# A nanobody on a DUF3127 domain: questions at the interface

## The surface being covered

The binder covers a patch of strands and loops on a DUF3127 domain-containing protein. The patch mixes exposed aromatic rings with charged and polar side chains, so it offers grease, charge and hydrogen bonds side by side. The binder is a nanobody, a single antibody domain that reaches its target mostly through three loops, CDR1, CDR2 and CDR3.

Target sequence: MDLLLNMSYELTGTVKVIFDEQTFASGFNKREFVVTSEADKFPQDVKFECLKDKVDLVSKLNKGDKVKVSFDINGREWNEKYYVNLVAWRIEGAAAGGAADDEPPPYDPADEILDEEPPF

Starting nanobody: DVQLVESGGGLVQAGGSLGLSCAASGTTIRNYNVGWYRQAPGKQREMVATSFSLGIIEYADSAKGRFTISRDNAKNTVYLQMNSLKPEDTAVYYCNYAIIPPGDTEIEYWGQGTQVTVSS

Computed backbone of the complex, before any changes:
């Protein structure tokens, strides 16, 4: 459902930190992770979060993985301050590198959310 | 001070329809994850429909295809359209507004509830 949004944001980098899943009393859940961006001189440590059913995407990551993260920008105001969260909805990685038996999970159109459609 | 007021509940014949609304004051709905929950006598409160601030929508299996959550940011109101009602849908329906600010302590607001009774 991202057809009306101009949200083709992507970042490629290396997974630096994977945080534990958080759950909340409302039944809401999320899982955060940090990717160090690809840059020649000034790499950035960029924190992302996956929400609800998308937290499973984080379970497939390992520290050191090269990934491309597709995300939305969730900007919010609270107590007259503005803050932003980067909400990942797709994580594409290089295959687990070089092992002959390791392949990316097969794409299942019922499970995959393409760039033009959000995961929910 | 944030207040949520549900309306639209009542008695309806099986197969009928009701529209619930939840008007908020003291805050703006745009920044919140909003949801409808219900609690039947002797049962635990259960999620019916949730709308996230990025347009992501979830429905309970019992509601899919029959219920539609929507929001109107200009009117600061969230809606639940309920069609094809069944006696099993009889419950008190509550709206919930939730936000997770920096620091990851969830803040929730609940309405007082509106009774929906579906007669056979």
């Amino acid at each position: 459902m991202d057809l009306l949004l101009n949200m083709s944001y992507e970042l490629t980098g290396t997974v630096k930190v994977i945080f534990d899943e958080q759950t909340f009393a409302s039944g809401f859940n999320k899982r955060e992770f940090v990717v160090t961006s690809e840059a020649d001189k000034f790499p950035q440590d960029v924190k992302f979060e996956c929400l609800k059913d998308k937290v499973d995407l984080v379970s497939k990551l390992n520290k050191g993985d090269k990934v491309k993260v597709s995300f939305d920008i969730n900007g919010r105001e609270w107590n007259e301050k503005y803050y932003v969260n980067l909400v990942a909805w797709r994580i594409e990685g290089a295959a687990a590198g070089g092992a002959a038996d390791d392949e990316p999970p097969p794409y299942d159109p019922a499970d995959e959310i393409l760039d033009e459609e959000p995961p929910f | 001070d944030v207040q949520l007021v549900e309306s639209g509940g009542g008695l309806v014949q099986a197969g009928g329809s009701l529209g619930l609304s939840c008007a908020a004051s003291g805050t703006t709905i745009r920044n919140y994850n909003v949801g409808w929950y219900r609690q039947a006598p002797g049962k635990q409160r259960e999620m019916v429909a949730t709308s996230f601030s990025l347009g992501i929508i979830e429905y309970a299996d019992s509601a899919k295809g029959r219920f539609t959550i929507s929001r109107d940011n200009a009117k600061n109101t969230v809606y639940l359209q309920m069609n094809s009602l069944k006696p099993e849908d009889t419950a008190v329906y509550y709206c919930n507004y939730a936000i997770i600010p920096p620091g990851d302590t969830e803040i929730e607001y609940w309405g007082q509830g509106t009774q929906v009774t579906v007669s056979s």

Residues are numbered sequentially along each chain, not by an antibody scheme. Every structure and every outcome here is computed; nothing has been tested at the bench, so each effect is a model's prediction, and whether any design really binds is unknown.

In the starting model, CDR3 does much of the work. Its Ile100 rests on the target's Phe24 and Phe28, Ile99, Pro101 and Ile107 lie against Trp78, and Pro102 meets Tyr83. Asp104 forms a salt bridge with Lys30, and Glu106 hydrogen-bonds around Ala25 and Ser26. From CDR2, Phe52 covers Phe28 and Lys52, Leu54 touches Asn74 and Val87, and Glu58 pairs with Lys52. From CDR1, Asn31 hydrogen-bonds to the backbone of Glu77. This design is the first reference, and each variant is compared with the reference of its moment.

## CDR3 over the phenylalanines and Lys30

What happens to binding in the I100F variant?

Prediction: It likely goes down. In the reference, Ile100 sits in CDR3 against the target's Phe24 and Phe28, and its backbone hydrogen-bonds to Arg76. The model finds no reliable placement for Phe100, so its new contacts are unknown. One inference is that the larger ring fits poorly where isoleucine was snug. The reference stays.

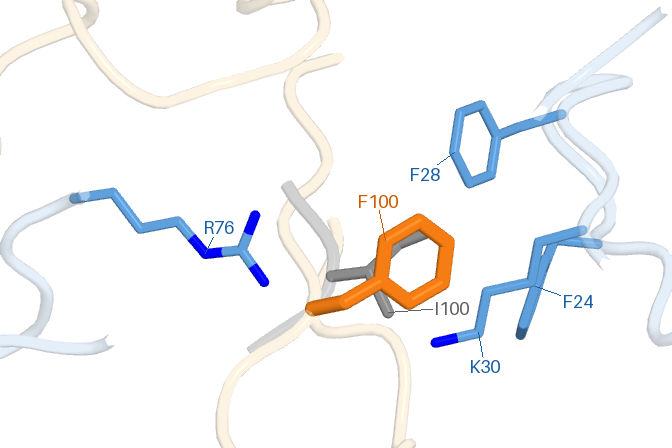
Close-up of I100F with the target's Phe24, Phe28, Lys30 and Arg76; the old side chain is gray, the new one orange and the target's residues blue. In every panel, a dashed line is a polar contact in that particular model; the text goes by what most predictions agree on, which may be fewer bonds.

How does the combination of G55T, I57Y and I100E affect this binder compared with the reference?

Prediction: It probably underperforms the reference. Gly55 and Ile57, both in CDR2, have no lasting contact to lose, whereas Ile100 has its two phenylalanines. None of the three new side chains is placed with confidence. A charged glutamate probably suits a greasy spot badly, but the edits come together and the blame cannot be divided. The reference is unchanged.

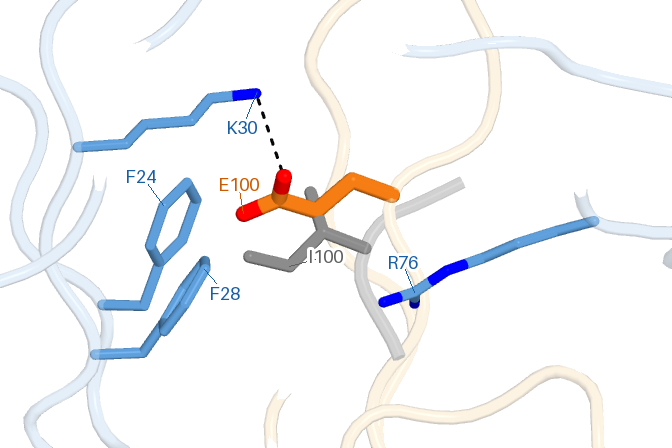
Close-up of I100E with the target's Phe24, Phe28, Lys30 and Arg76.

Does D104T confer improved recognition of the target?

Prediction: No, recognition is expected to worsen. Asp104 in CDR3 lies against Gln22 and forms a salt bridge with Lys30, although the target's Glu32, also negative, is close by. Thr104 has no dependable position in the model. Threonine carries no charge, so the likely cost is the salt bridge, which seems to matter more than relief from Glu32. The variant is set aside.

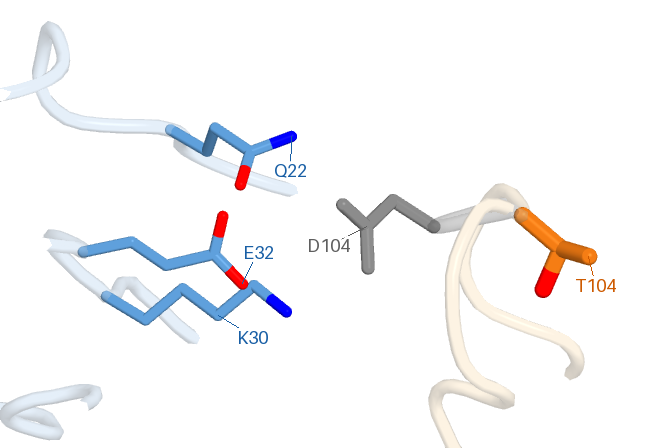
Close-up of D104T with the target's Gln22, Lys30 and Glu32.

## CDR2 over Phe28, Lys52 and Asn74

What happens to binding in the F52E variant?

Prediction: It likely goes down. Phe52 in CDR2 covers the target's Phe28 and Lys52. Where Glu52 would settle is unclear. Glutamate could in principle attract Lys52, but it gives up the aromatic surface that meets Phe28, and that loss plausibly dominates. Phe52 remains in the reference.

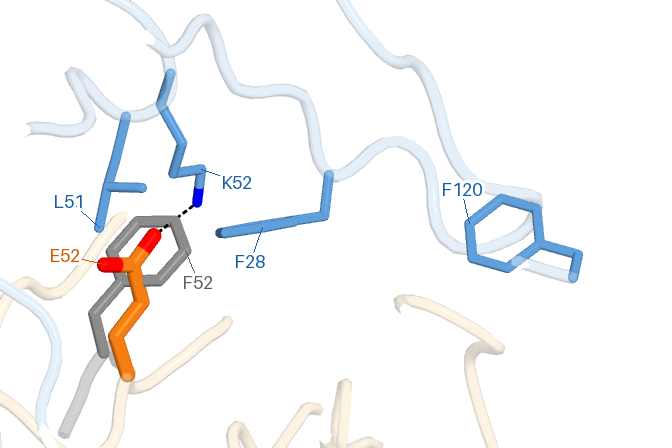
Close-up of F52E with the target's Phe28, Leu51, Lys52 and Phe120.

How does S53A affect this binder compared with the reference?

Prediction: It probably matches the reference. Ser53 in CDR2 only grazes the target's Asn74, and Ala53 does the same. Elsewhere, Asn31 gains a hydrogen bond to Glu77, with no visible benefit overall. The inference is simple: a small side chain at the margin can lose its hydroxyl at little cost. The edit is not carried forward.

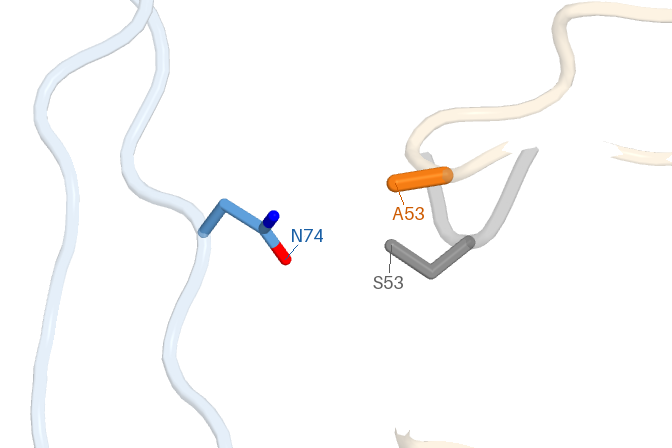
Close-up of S53A with the target's Asn74.

## CDR1, then both flanks of the paratope

Does N33Y confer improved recognition of the target?

Prediction: No, recognition is expected to worsen. Asn33 in CDR1 makes only a glancing contact with the target's Phe28. Tyrosine might seem a natural partner for that ring, yet the model cannot place Tyr33 with any certainty. Its size may be the difficulty, though the contacts cannot confirm this. Asn33 stays.

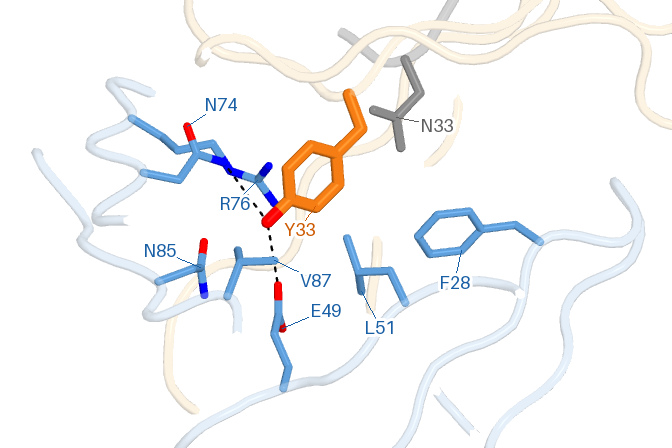
Close-up of N33Y with the target's Phe28, Glu49, Leu51, Asn74, Arg76, Asn85 and Val87.

What happens to binding in the variant that combines I56W, E58K and E106W?

Prediction: It likely goes down. Ile56 in CDR2 has no steady partner. Its neighbor Glu58 forms a salt bridge with the target's Lys52, despite Asp53 being near. In CDR3, Glu106 lies on Phe24 and hydrogen-bonds to Ser26 and to the backbone of Ala25 and Ser26. All three replacements lack a trustworthy placement. Lysine at 58 would set like charges facing at Lys52, a plausible cost, but no single edit can be singled out. The reference holds.

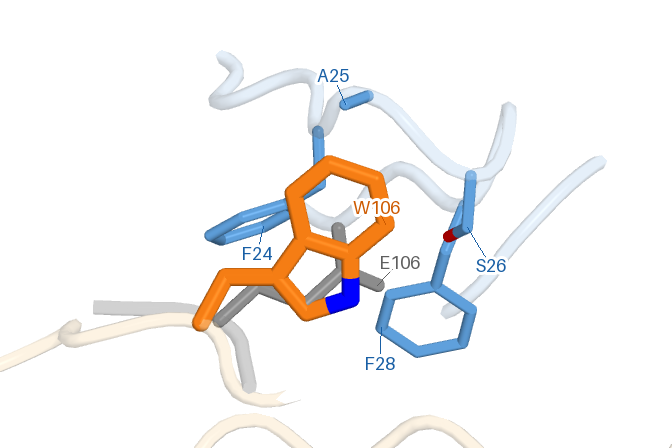
Close-up of E106W, the variant laid onto the earlier design's pose, with the target's Phe24, Ala25, Ser26 and Phe28.

How does the combination of I56V, P101Y and I107V affect this binder compared with the reference?

Prediction: It probably underperforms the reference. In CDR3, Pro101 and Ile107 both lie against the target's Trp78, while Ile56 in CDR2 touches nothing lastingly. The model leaves the new side chains unresolved. A bulkier residue at 101 beside a smaller one at 107 may disturb the cover over Trp78, but the three effects are not separable. Nothing is carried forward.

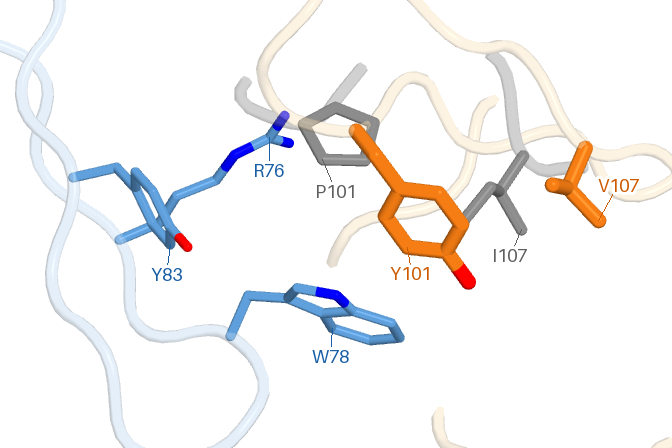
Close-up of P101Y and I107V with the target's Arg76, Trp78 and Tyr83.

## CDR2 position 56 and CDR1 position 33

Does I56W confer improved recognition of the target?

Prediction: Yes, recognition is expected to improve. Ile56 has no steady contact, whereas Trp56 rests on the target's Leu51 and Lys52. The gain comes despite two losses: Tyr37's hydrogen bond to the backbone of Ser26 and Leu54's contact with Val87. A large aromatic side chain probably covers surface that isoleucine leaves bare. The same edit appeared earlier in a weaker combination, so its companions there are the likelier problem. I56W enters the reference.

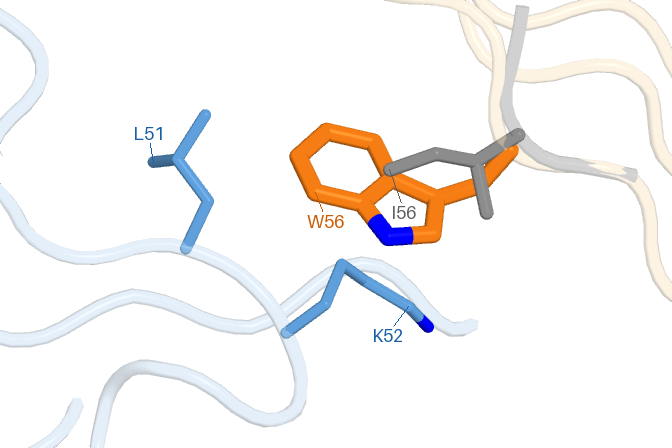
Close-up of I56W, the old binder laid onto the new pose, with the target's Leu51 and Lys52.

What happens to binding in the N33H variant?

Prediction: It likely goes up, and by a large margin. Asn33 merely skims the target's Ser26 and Phe28, while His33 sits firmly against Phe28. The whole pose shifts, and Asn31 loses its hydrogen bond to the backbone of Glu77. Histidine offers an aromatic ring smaller than tyrosine's, which may be why it does well where tyrosine did not. The shift means that other changes could contribute too. N33H joins I56W in the reference.

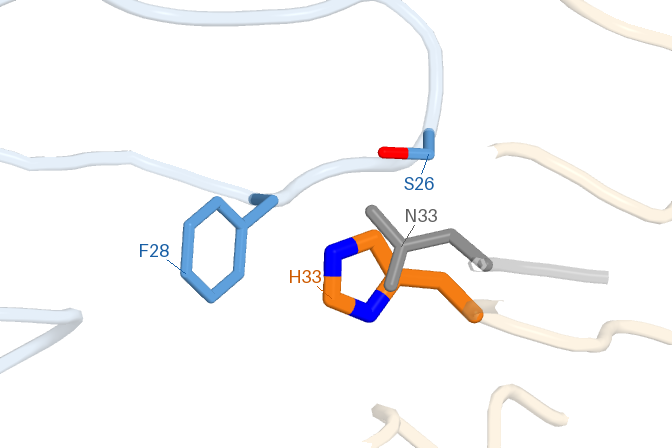
Close-up of N33H with the target's Ser26 and Phe28.

## Loop tips, the target's acidic tail and Arg76

How does the combination of Y32E, G55N and P101V affect this binder compared with the reference?

Prediction: It probably underperforms the reference by a wide margin. Tyr32 in CDR1 lightly touches the target's Trp78, and Pro101 in CDR3 lies against the same ring. Gly55 in CDR2 has no lasting contact. The new residues cannot be positioned reliably. Swapping an aromatic for a charge near Trp78 is a plausible cost, but the drop belongs to the trio. The reference stands.

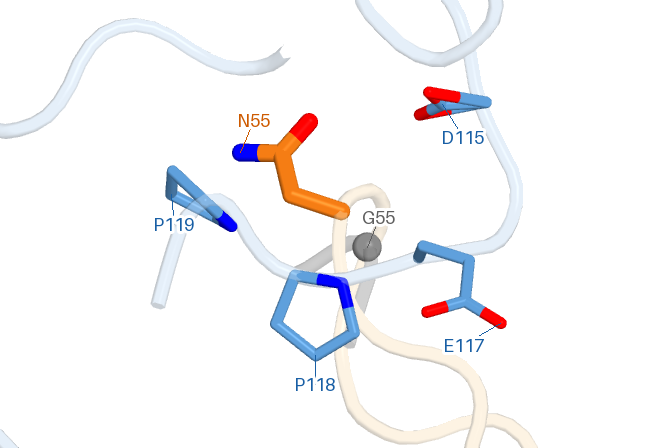
Close-up of G55N, the variant laid onto the earlier design's pose, with the target's Asp115, Glu117, Pro118 and Pro119.

Does I57K confer improved recognition of the target?

Prediction: No, recognition is expected to worsen greatly. Ile57 in CDR2 has slight contact with Asp115 and Pro118 in the target's tail. Lys57 might be expected to find the acidic residues there, yet it keeps no steady contact and the pose shifts. The lost contact is too small to explain so large a fall, and the cause stays open. Ile57 is retained.

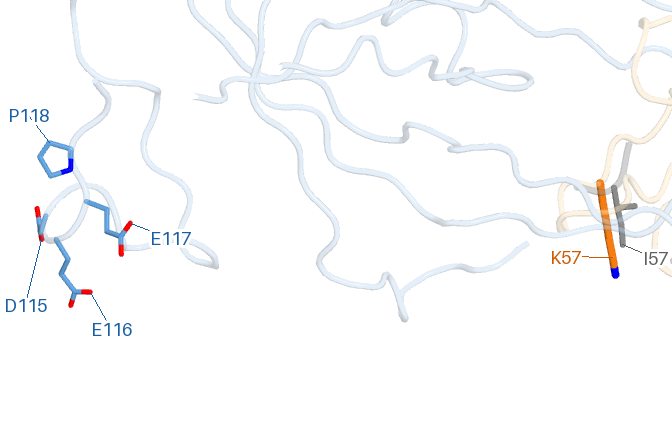
Close-up of I57K with the target's Asp115, Glu116, Glu117 and Pro118.

What happens to binding in the variant that combines N31D, V34A and E108S?

Prediction: It likely goes up. Asn31 in CDR1 already lies on the target's Arg76, and Asp31 keeps that place. Position 34, also in CDR1, has no steady contact before or after. In CDR3, Glu108 gives up a faint touch on Ala25 and Ser26 when it becomes serine, while Glu106 gains contact with Ser26 as the pose shifts. A negative charge beside Arg76 is an attractive explanation, but the gain belongs to the set. All three edits enter the reference.

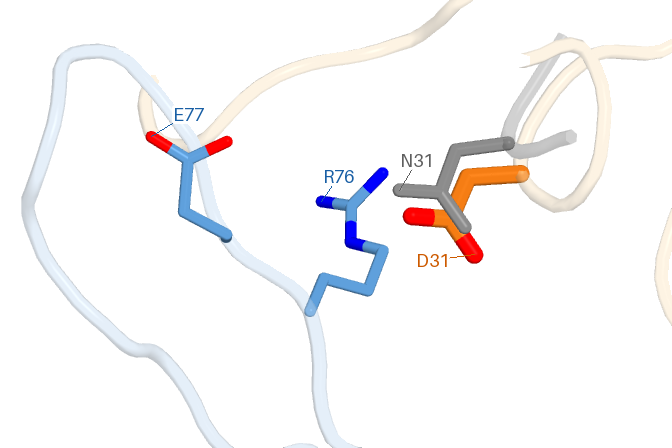
Close-up of N31D with the target's Arg76 and Glu77.

## CDR3 against Trp78 and Tyr83

How does P101W affect this binder compared with the reference?

Prediction: It probably underperforms the reference. Pro101 and Trp101 both lie against the target's Trp78, so the contact itself survives. Asp104 gains contact with Gln22, but Ile107 loses its place on Trp78. The inference is that the bulky newcomer takes room its neighbor was using. Pro101 stays.

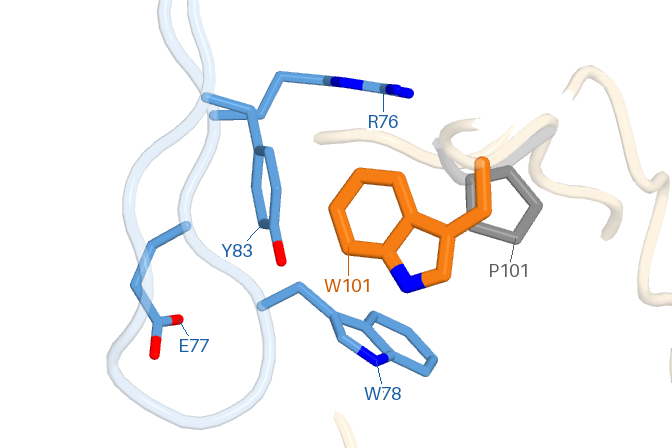
Close-up of P101W with the target's Arg76, Glu77, Trp78 and Tyr83.

Does the combination of H33V, P101E and P102L confer improved recognition of the target?

Prediction: No, recognition is expected to worsen greatly. Val33 still meets the target's Phe28 and Glu101 still meets Trp78. Leu102 keeps Tyr83 but loses the Trp78 contact that Pro102 had, while Leu54 regains Val87. These modest changes do not account for the size of the drop. Losing the ring at 33 and adding charge at 101 may both hurt, but the combination hides their shares. None of the three is kept.

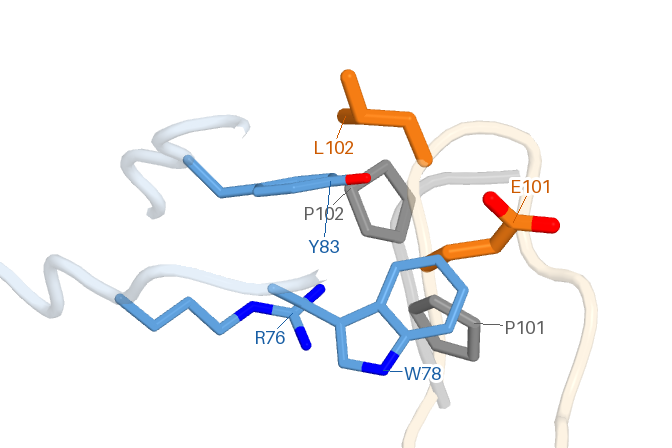
Close-up of P102L and P101E with the target's Arg76, Trp78 and Tyr83.

## Glu106 at Ser26, His33 at Phe28

What happens to binding in the E106L variant?

Prediction: It likely goes down, and steeply. Glu106 lies on the target's Phe24 and Ser26 and hydrogen-bonds to Ser26 and to the backbone of Ala25 and Ser26. Leu106 has no dependable placement. Leucine's side chain cannot form hydrogen bonds, which is probably the main loss. Glu106 remains.

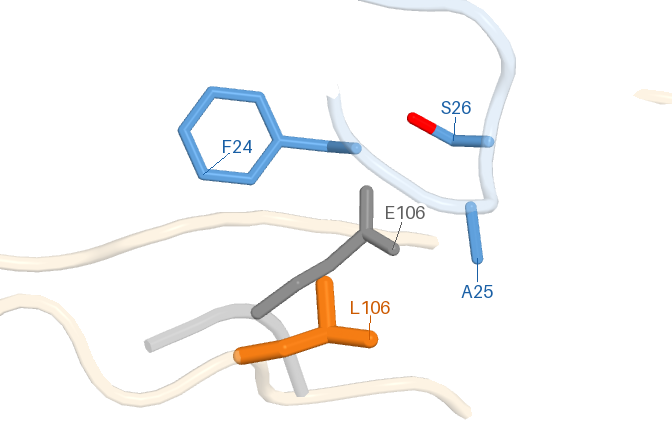
Close-up of E106L, the variant laid onto the earlier design's pose, with the target's Phe24, Ala25 and Ser26.

How does H33L affect this binder compared with the reference?

Prediction: It probably underperforms the reference by a wide margin. His33 rests on the target's Phe28, and the model cannot say where Leu33 would go. Leucine is greasy but has neither an aromatic ring nor a polar group, so grease alone is probably not enough here. His33 is kept.

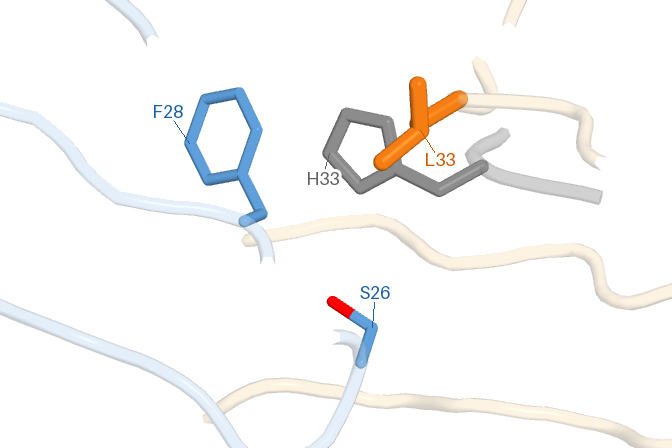
Close-up of H33L with the target's Ser26 and Phe28.

## CDR2 at Asn74 and beneath Phe28

Does L54W confer improved recognition of the target?

Prediction: No, recognition is expected to worsen greatly. Leu54 lies against the target's Asn74, and Trp54 finds no settled position. Tryptophan is much larger than leucine, and this spot may lack room for it, unlike position 56 in the same loop. The reference keeps Leu54.

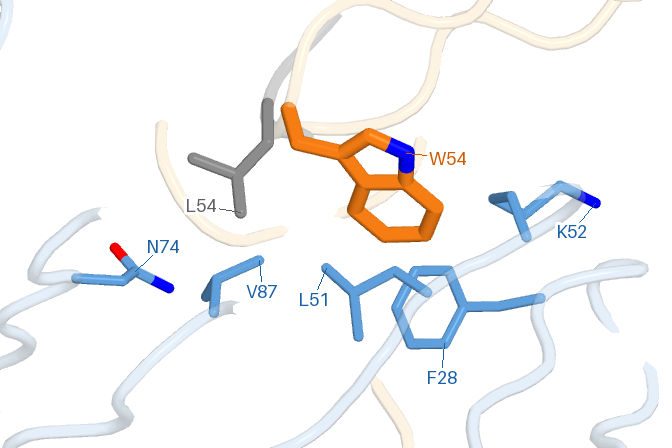
Close-up of L54W, the variant laid onto the earlier design's pose, with the target's Phe28, Leu51, Lys52, Asn74 and Val87.

What happens to binding in the T50L variant?

Prediction: It likely goes down, and by a large margin. Thr50 in CDR2 scarcely meets the target's Ser26, whereas Leu50 reaches Phe28 and Lys52. As the pose shifts, Asp31 gains a hydrogen bond to the backbone of Glu77, Phe52 gains Leu51 and Leu54 gains Val87. Against that, Arg30 loses its hydrogen bond to the backbone of Gly75, Phe52 loses Gly27 and Trp56 loses Leu51. The contacts alone do not settle the matter; perhaps the larger leucine disturbs an arrangement that already works. Thr50 stays.

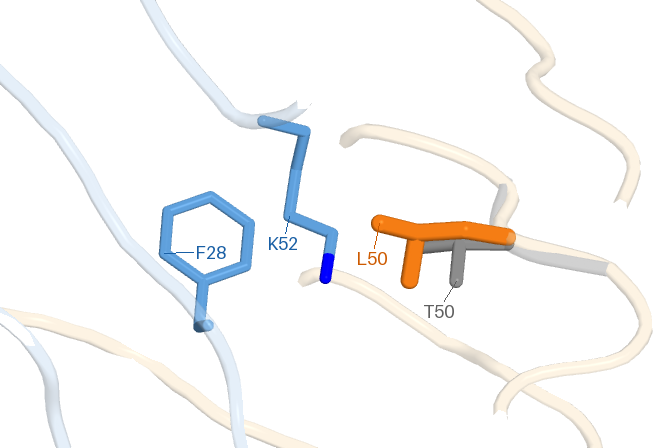
Close-up of T50L, the old binder laid onto the new pose, with the target's Phe28 and Lys52.

## The design that stands

The best design is the reference carrying I56W, N33H, N31D, V34A and E108S. It is predicted to bind far better than the starting nanobody, with moderate confidence in its modelled interface.

Best design: DVQLVESGGGLVQAGGSLGLSCAASGTTIRDYHAGWYRQAPGKQREMVATSFSLGWIEYADSAKGRFTISRDNAKNTVYLQMNSLKPEDTAVYYCNYAIIPPGDTEISYWGQGTQVTVSS

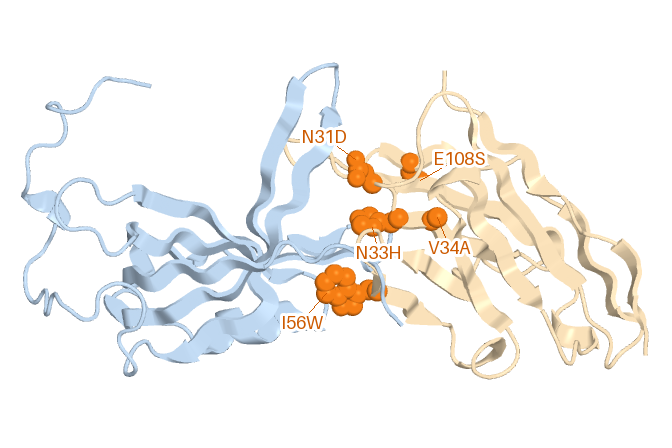
The whole final complex, target pale blue and binder pale orange, with the side chains that differ from the start as orange spheres.

## What this target wants from a binder

The predictions favor aromatic cover over the target's Phe28 and the neighboring Leu51 and Lys52. Binder position 52 wants its phenylalanine rather than a charge. Position 56 wants a tryptophan, which in the final model also hydrogen-bonds to Asp53. Position 33 does best with histidine; tyrosine and leucine each do worse there alone, and valine does so in company.

Charge should be placed with care. Asp104 opposite Lys30 is worth keeping, and so is Glu106 with its hydrogen bonds around Ser26. Glu58 opposite Lys52 looks sensible, though its reversal was tried only alongside other edits. Asp31 near Arg76 is promising on the same terms.

Over Phe24, Phe28 and Trp78, CDR3 wants compact, greasy side chains. Ile100 outdoes phenylalanine. Pro101 outdoes tryptophan, and its other replacements fared badly only in combinations. Ile99, Pro102 and Ile107 also serve this surface, but no variant tests any of them alone.

What to avoid is bulk where the fit is already close, as at 54 and 101, and possibly 50. Lysine at 57 is also best avoided, even with acidic residues nearby. Position 53 tolerates a small change. The broader lesson is that a new contact is no guarantee of a better design: T50L gains several and is still predicted to lose badly.